# Designing a nanobody against a transposase IS30-like HTH domain-containing protein

Target, a transposase IS30-like HTH domain-containing protein from Bacillota: MRRYKYITFQDRRTLAAAYERGERAADIAERLGVTVATVYRELKRGESTDGSGNVILDRNQRPAYSPVIAQQTVQASFKRRGRTTAESNAGA

Starting nanobody, numbered sequentially along the chain: QVQLQESGGGLVQAGGSLRLSCVASGRTSSIAASVWFRQAPGKERKFVAAIMGGSTEYAESVKGRFTISRDNAKNTVHLQMNSLKPEDTAVYYCHSVLYNSDDDYWGKGTQVTVSS

Backbone model:
């Protein structure tokens, strides 16, 4: 039975280490108790690009994953959704 | 919104081949990855194959027999299924993973039936 699990920063570090070792996204999903879709979503959130806009690859020739970038991406999304209420009140 | 339409399923004898297609429309620029799942009656959906950028991944049970590919110009993902076995019988679902949302998009599914 699959179980929804909130991704913590420690989960992102676990994902990053396994991914860097070359583990498959499906195996990482099983290890973390999340869906494969969740892993691919996290991988995309942690992507970065070089100065020419090309996706930075890791030594396994896959898009490199940064748990810090992924955390920042998620936090920026929450700030956008919550910003209308909290920051409007604070800034006014 | 993203809409997905699967096609290419059908009845085929063991050892045969089928090519599934999944056409995406709508806000397709948000798609981070495309994933095929399959579901046999009374069983959970199981991962089959995924493509993200140029990277592909396969379930162990289909590795070497199935190939996923993407045609970005047509927003279409294909699953080439070779050396089909009766245990491959299932409804195959195309699934789009969005990078900016937890919402996922699914097609209606296409039936694949492999007879002995």

All structures and effects on binding here are computed predictions, not measurements.

## H to F at position 95

Problem: The binder's H95, in CDR3, grazes target A37. What does phenylalanine do here?

Solution: Predicted affinity increases, and this candidate becomes the baseline. F95 packs against A37, which binder V97 releases. Binder V35 and F37 now meet target Y40 and V36 respectively, and binder E57 gains a salt bridge to target R62. A larger, less polar ring probably suits the methyl group of A37.

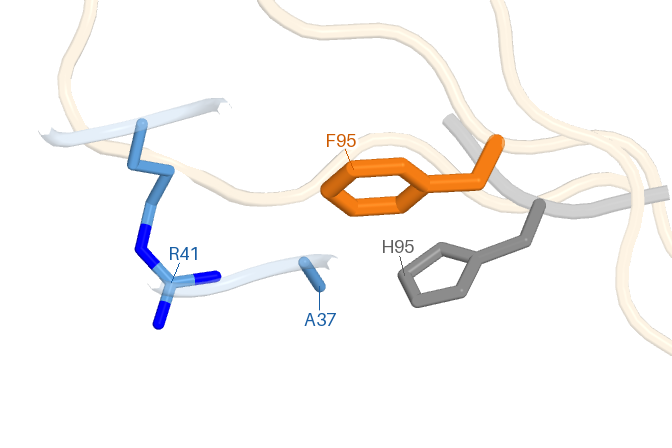
H to F at position 95 near target A37 and R41, with the old side chain gray, the new one orange and target residues blue. These views use one predicted model apiece and draw its polar contacts as dashes; the text goes by what most predictions agree on, which may be fewer bonds.

## E to S at position 57

Problem: In CDR2, E57 rests against target R24, hydrogen-bonds to Y40 and the A25 backbone, and forms a salt bridge with R62. How does serine compare?

Solution: Predicted affinity is about the same, so E57 stays. Serine only brushes target R24 and Y40. The contacts do not explain why losing these bonds costs so little.

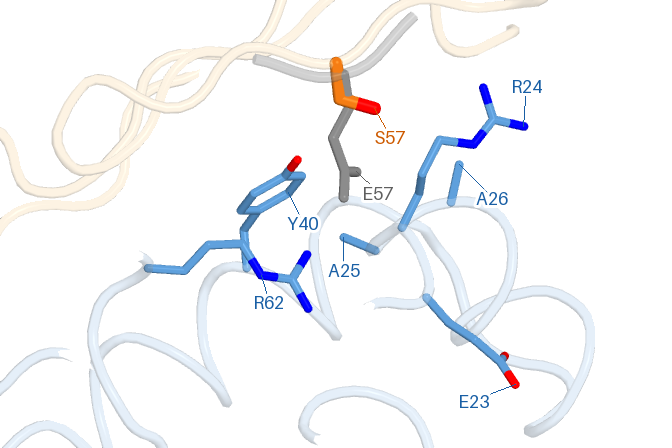
E to S at position 57, with target R24, A25, Y40 and R62.

## S to F at position 101

Problem: S101 in CDR3 makes a backbone hydrogen bond to target K44. What follows from a mutation to phenylalanine?

Solution: There is little change in predicted affinity, and S101 is kept. F101 leans on K44, but binder L98 loses its hydrogen bond there, and binder D102 trades salt bridges with target K44 and R45 for one with R80. Gains and losses may cancel.

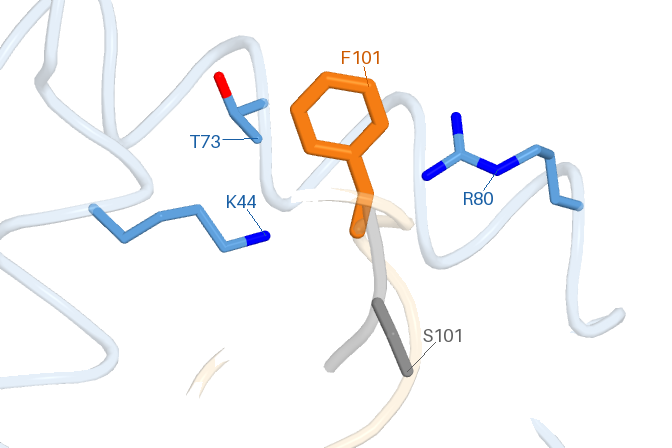
S to F at position 101, with target K44, T73 and R80.

## L to A at position 98

Problem: The binder's L98 also makes a backbone hydrogen bond to target K44. What if it is shortened to alanine?

Solution: Predicted affinity decreases, and the baseline stands. A98 loses the bond and only skims target R41. Binder V97 also parts from target K44, and binder Y99 from target E47, suggesting that leucine helps shape CDR3.

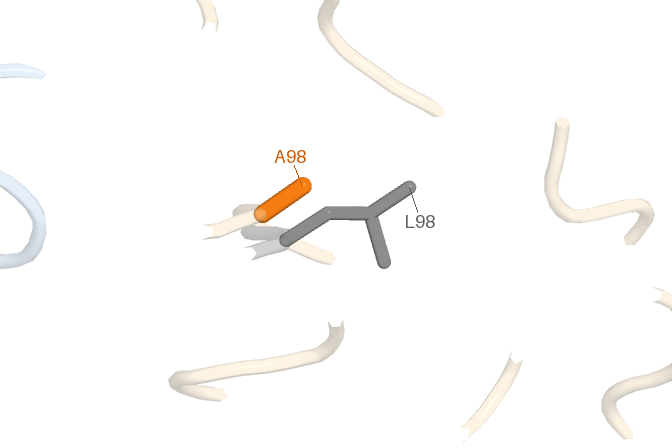
L to A at position 98, with the old binder overlaid on the new pose.

## Y to R at position 99

Problem: Y99 in CDR3 lies against target K44 and E47 and hydrogen-bonds to E47. How does arginine fare?

Solution: The mutation increases predicted affinity and joins the baseline. R99 replaces the tyrosine's contacts with a salt bridge to E47. A positive charge plausibly suits this acidic spot on an otherwise largely basic surface.

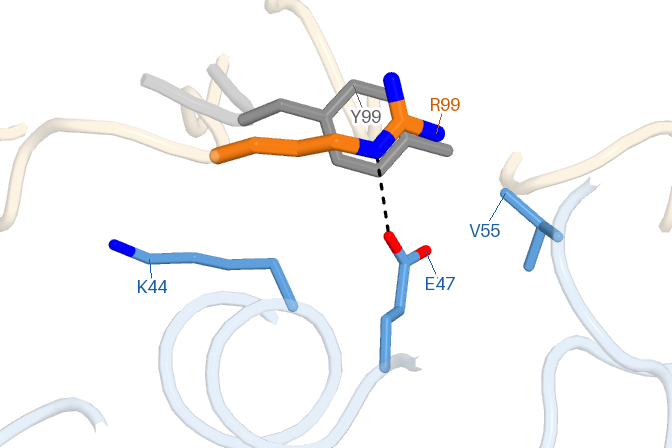
Y to R at position 99, with target K44, E47 and V55.

## L to I at position 98

Problem: Binder L98 still has its backbone hydrogen bond to target K44. What happens with its isomer, isoleucine?

Solution: Predicted affinity decreases, so leucine remains. I98 hardly reaches K44, and binder D102 loses its salt bridge to target R45. Branching next to the backbone may shift the loop, implying that shape matters even at equal size.

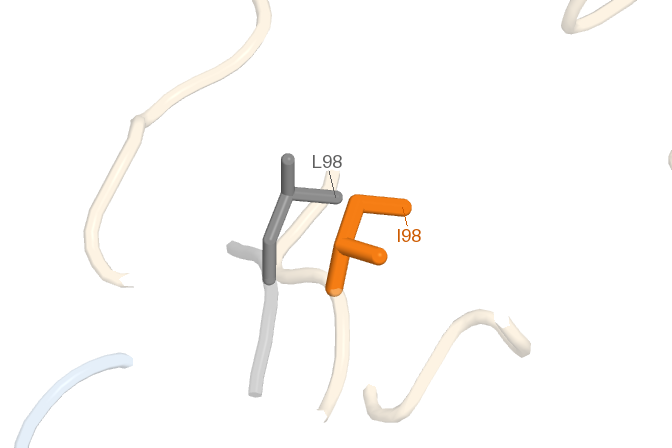
L to I at position 98 of the binder.

## F to N at position 95

Problem: The binder's F95 packs against target A37. What is the effect of a smaller, polar asparagine?

Solution: Predicted affinity decreases sharply, and F95 is retained. The candidate cannot be placed reliably on the target, so its contacts are unknown. Losing the ring's broad nonpolar surface is a likely cause.

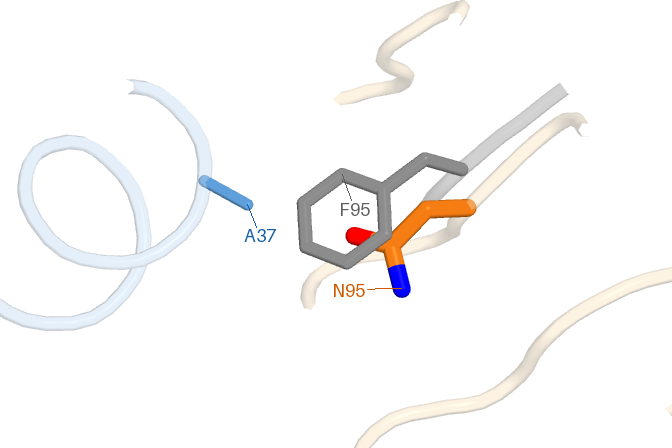
F to N at position 95, beside target A37.

## E to V at position 57

Problem: Binder E57 touches target R24, hydrogen-bonds to Y40 and the A25 backbone, and pairs with R62. What does valine do in its place?

Solution: A large decrease in predicted affinity leaves the baseline as it is. No dependable pose emerges. Since serine was tolerated on the earlier baseline, lost charge alone is an unlikely explanation; a branched, nonpolar side chain may fit poorly among these polar groups.

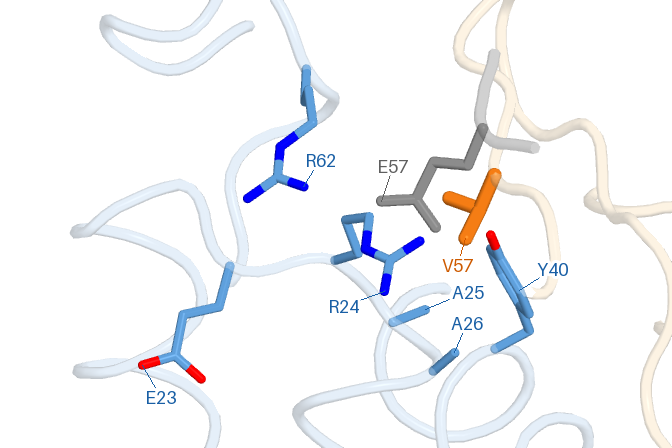
E to V at position 57, with target R24, A25, Y40 and R62.

## F to I at position 95

Problem: Binder F95 sits against target A37. How does isoleucine, also hydrophobic, compare?

Solution: Predicted affinity decreases greatly, and phenylalanine stays. The modelled complex is too uncertain to interpret, but hydrophobicity alone seems insufficient here. A flat ring may matter too.

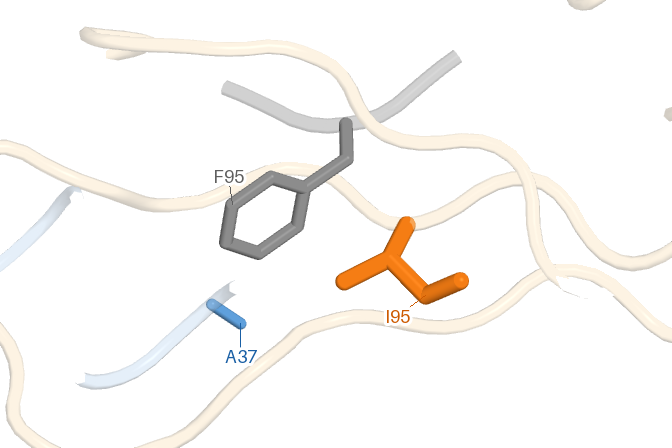
F to I at position 95, beside target A37.

## F to W at position 95

Problem: What happens when binder F95, resting on target A37, becomes the larger tryptophan?

Solution: Predicted affinity increases, and W95 enters the baseline. It spans target A37, Y40 and R41, taking over the latter two from binder V97. Binder A33 gains contact with Y40, while binder E57 moves its salt bridge from target R62 to R24 and hydrogen-bonds to the A26 backbone. The broader ring probably covers this helix face more fully.

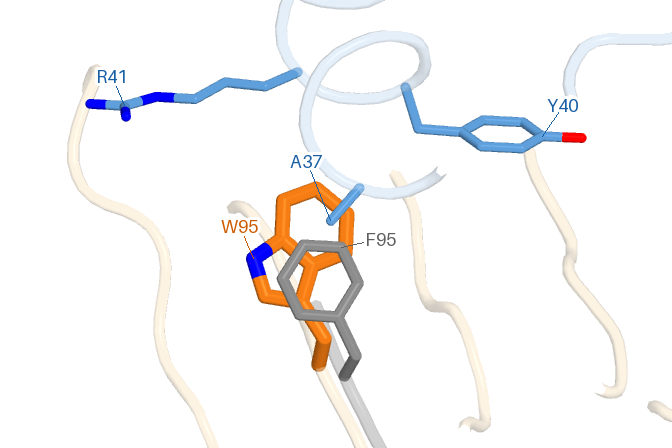
F to W at position 95, with target A37, Y40 and R41.

## R to K at position 99

Problem: Binder R99 forms a salt bridge with target E47. What changes with lysine?

Solution: Predicted affinity holds roughly steady, and R99 is kept. K99 shows a backbone hydrogen bond to target K44 instead of the bridge. A positive charge near E47 may be enough without close pairing.

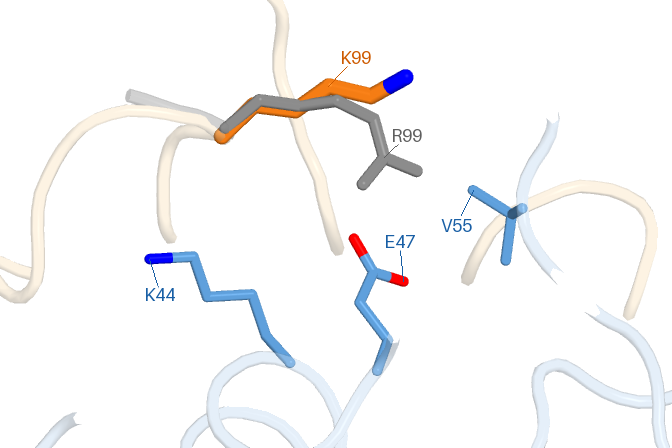
R to K at position 99, with target K44, E47 and V55.

## A to N at position 50

Problem: A50 in CDR2 lies against target Y40. How does a candidate with asparagine fare?

Solution: Its predicted affinity decreases steeply, so A50 remains. There is no trustworthy pose to inspect. The space beside Y40 may be too tight for a larger, polar group.

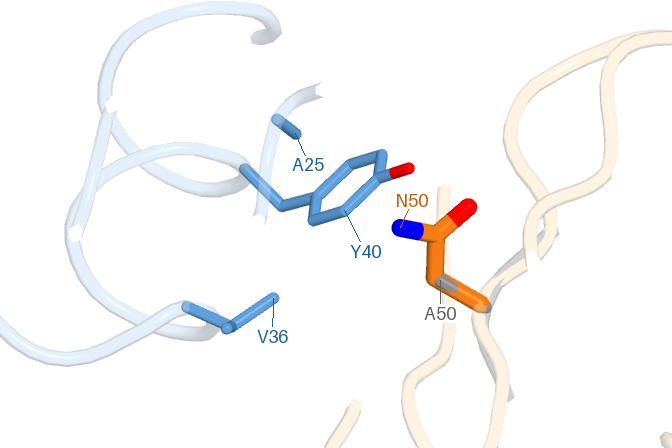
A to N at position 50, overlaid on the earlier design's pose, with target A25, V36 and Y40.

## S to A at position 55

Problem: S55 in CDR2 lightly touches target Q61, R62 and P63. What does removing its hydroxyl do?

Solution: Predicted affinity barely moves, and the baseline keeps serine. A55 settles against R62, but this loop contact appears to add little.

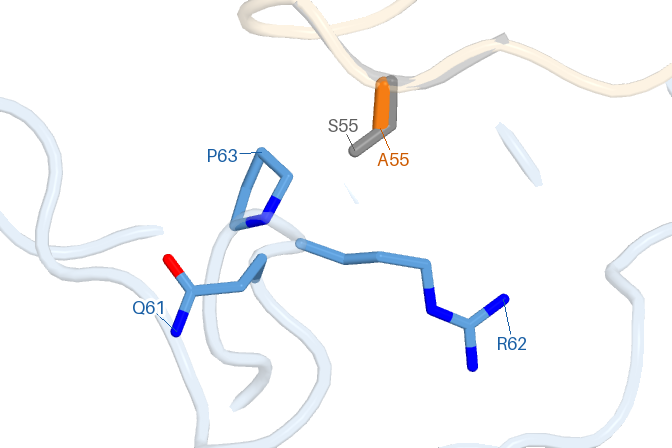
S to A at position 55, with target Q61, R62 and P63.

## Y to D at position 58

Problem: Y58 in CDR2 makes a backbone hydrogen bond to target R24. What does negatively charged aspartate do?

Solution: Predicted affinity is essentially unchanged, and Y58 stays. D58 makes the same bond, which presumably depends little on the side chain.

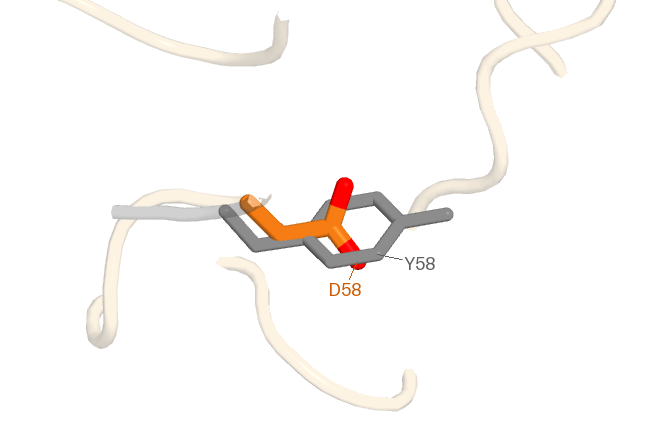
Y to D at position 58 of the binder.

## G to K at position 53

Problem: G53 in CDR2 has no consistent contact with the target. What comes of adding a lysine side chain?

Solution: The candidate about matches the baseline in predicted affinity and is not adopted. K53 reaches target L57 and P63, and binder M52 exchanges target K44 for Y19 and R62. Binder L98 and D102 lose backbone hydrogen bonds to target K44 and R41 respectively, perhaps offsetting the new packing.

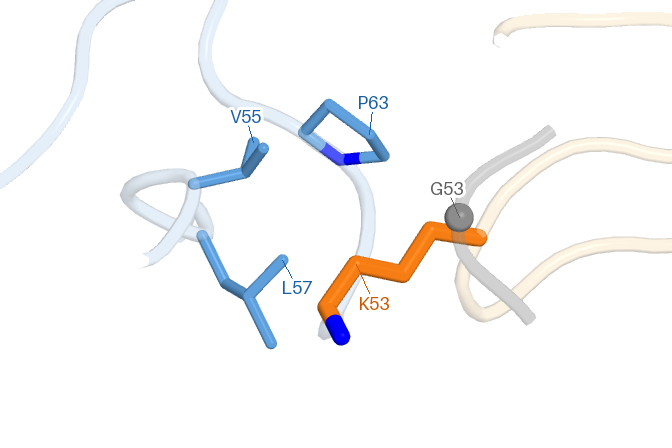
G to K at position 53, with target V55, L57 and P63.

## W to L at position 95

Problem: Binder W95 covers target A37, Y40 and R41. How does leucine compare?

Solution: Predicted affinity decreases markedly, so W95 is retained. L95 keeps only the A37 contact. Binder V97 picks up target A37 and Y40, but binder F37 loses A37. Binder E57 stops packing against target A25 and switches its salt bridge from R24 to R62. These rearrangements apparently cannot replace a broad aromatic surface.

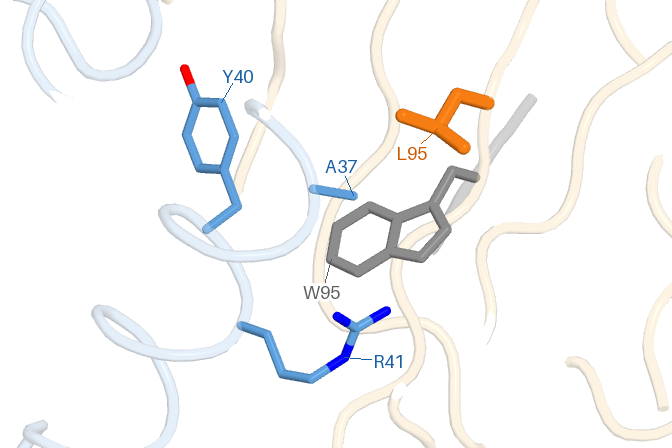
W to L at position 95, with target A37, Y40 and R41.

## Y to P at position 58

Problem: Binder Y58 has a backbone hydrogen bond to target R24. What happens with proline, which restricts the backbone?

Solution: Predicted affinity stays about level, and the baseline is unchanged. P58 preserves the bond, and binder E60 gains a salt bridge to R24 without evident benefit. Again, this side chain seems to matter little.

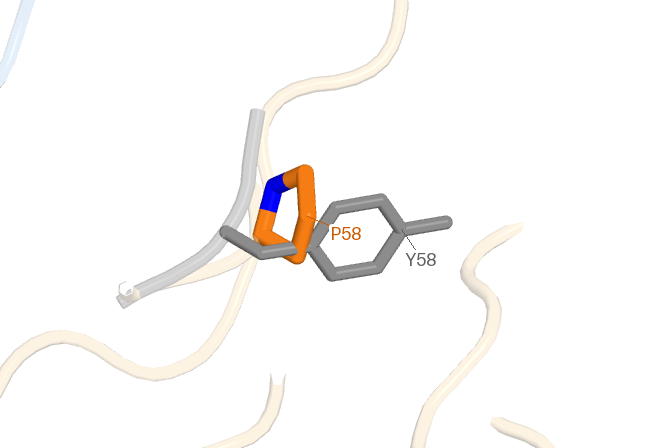
Y to P at position 58 of the binder.

## The design with H to W at position 95 and Y to R at position 99

The best design overall: QVQLQESGGGLVQAGGSLRLSCVASGRTSSIAASVWFRQAPGKERKFVAAIMGGSTEYAESVKGRFTISRDNAKNTVHLQMNSLKPEDTAVYYCWSVLRNSDDDYWGKGTQVTVSS

It carries W95, reached by way of phenylalanine, and R99. Its predicted affinity is far higher than that of the starting nanobody, and its interface is modelled with confidence.

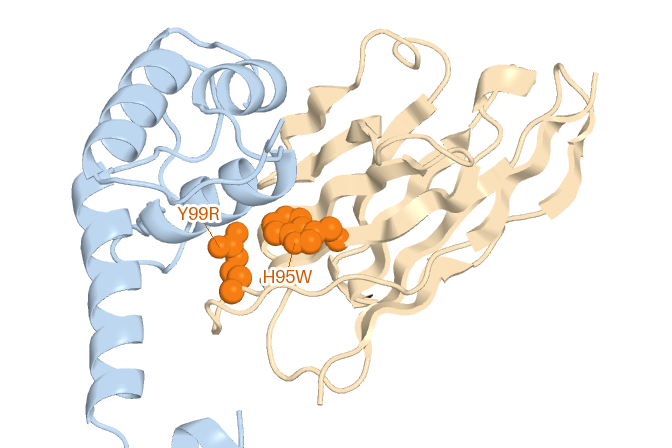
The final complex, with the target pale blue, the binder pale orange and the mutated side chains W95 and R99 as orange spheres.

## What this target wants from a binder

The predictions favor covering the target helix that bears A37, Y40, R41 and K44. A large aromatic residue suits binder position 95, with tryptophan ahead of phenylalanine and phenylalanine ahead of histidine. Binder A33, V35, A50 and M52 surround target Y40, though of these only A50 was varied.

In CDR3, the predictions favor leucine at 98 and arginine or lysine at 99, near target E47. Binder D102 and D104 supply acidic partners for target R41, and D102 also for R45, although neither was mutated. In CDR2, position 57 accepts the polar glutamate or serine, while the mutations tried at binder positions 53, 55, 58 and 101 make little difference.

The choices to avoid, by these predictions, are asparagine, isoleucine or leucine at 95, asparagine in place of the small alanine at 50, valine at 57 and, less severely, alanine or isoleucine at 98.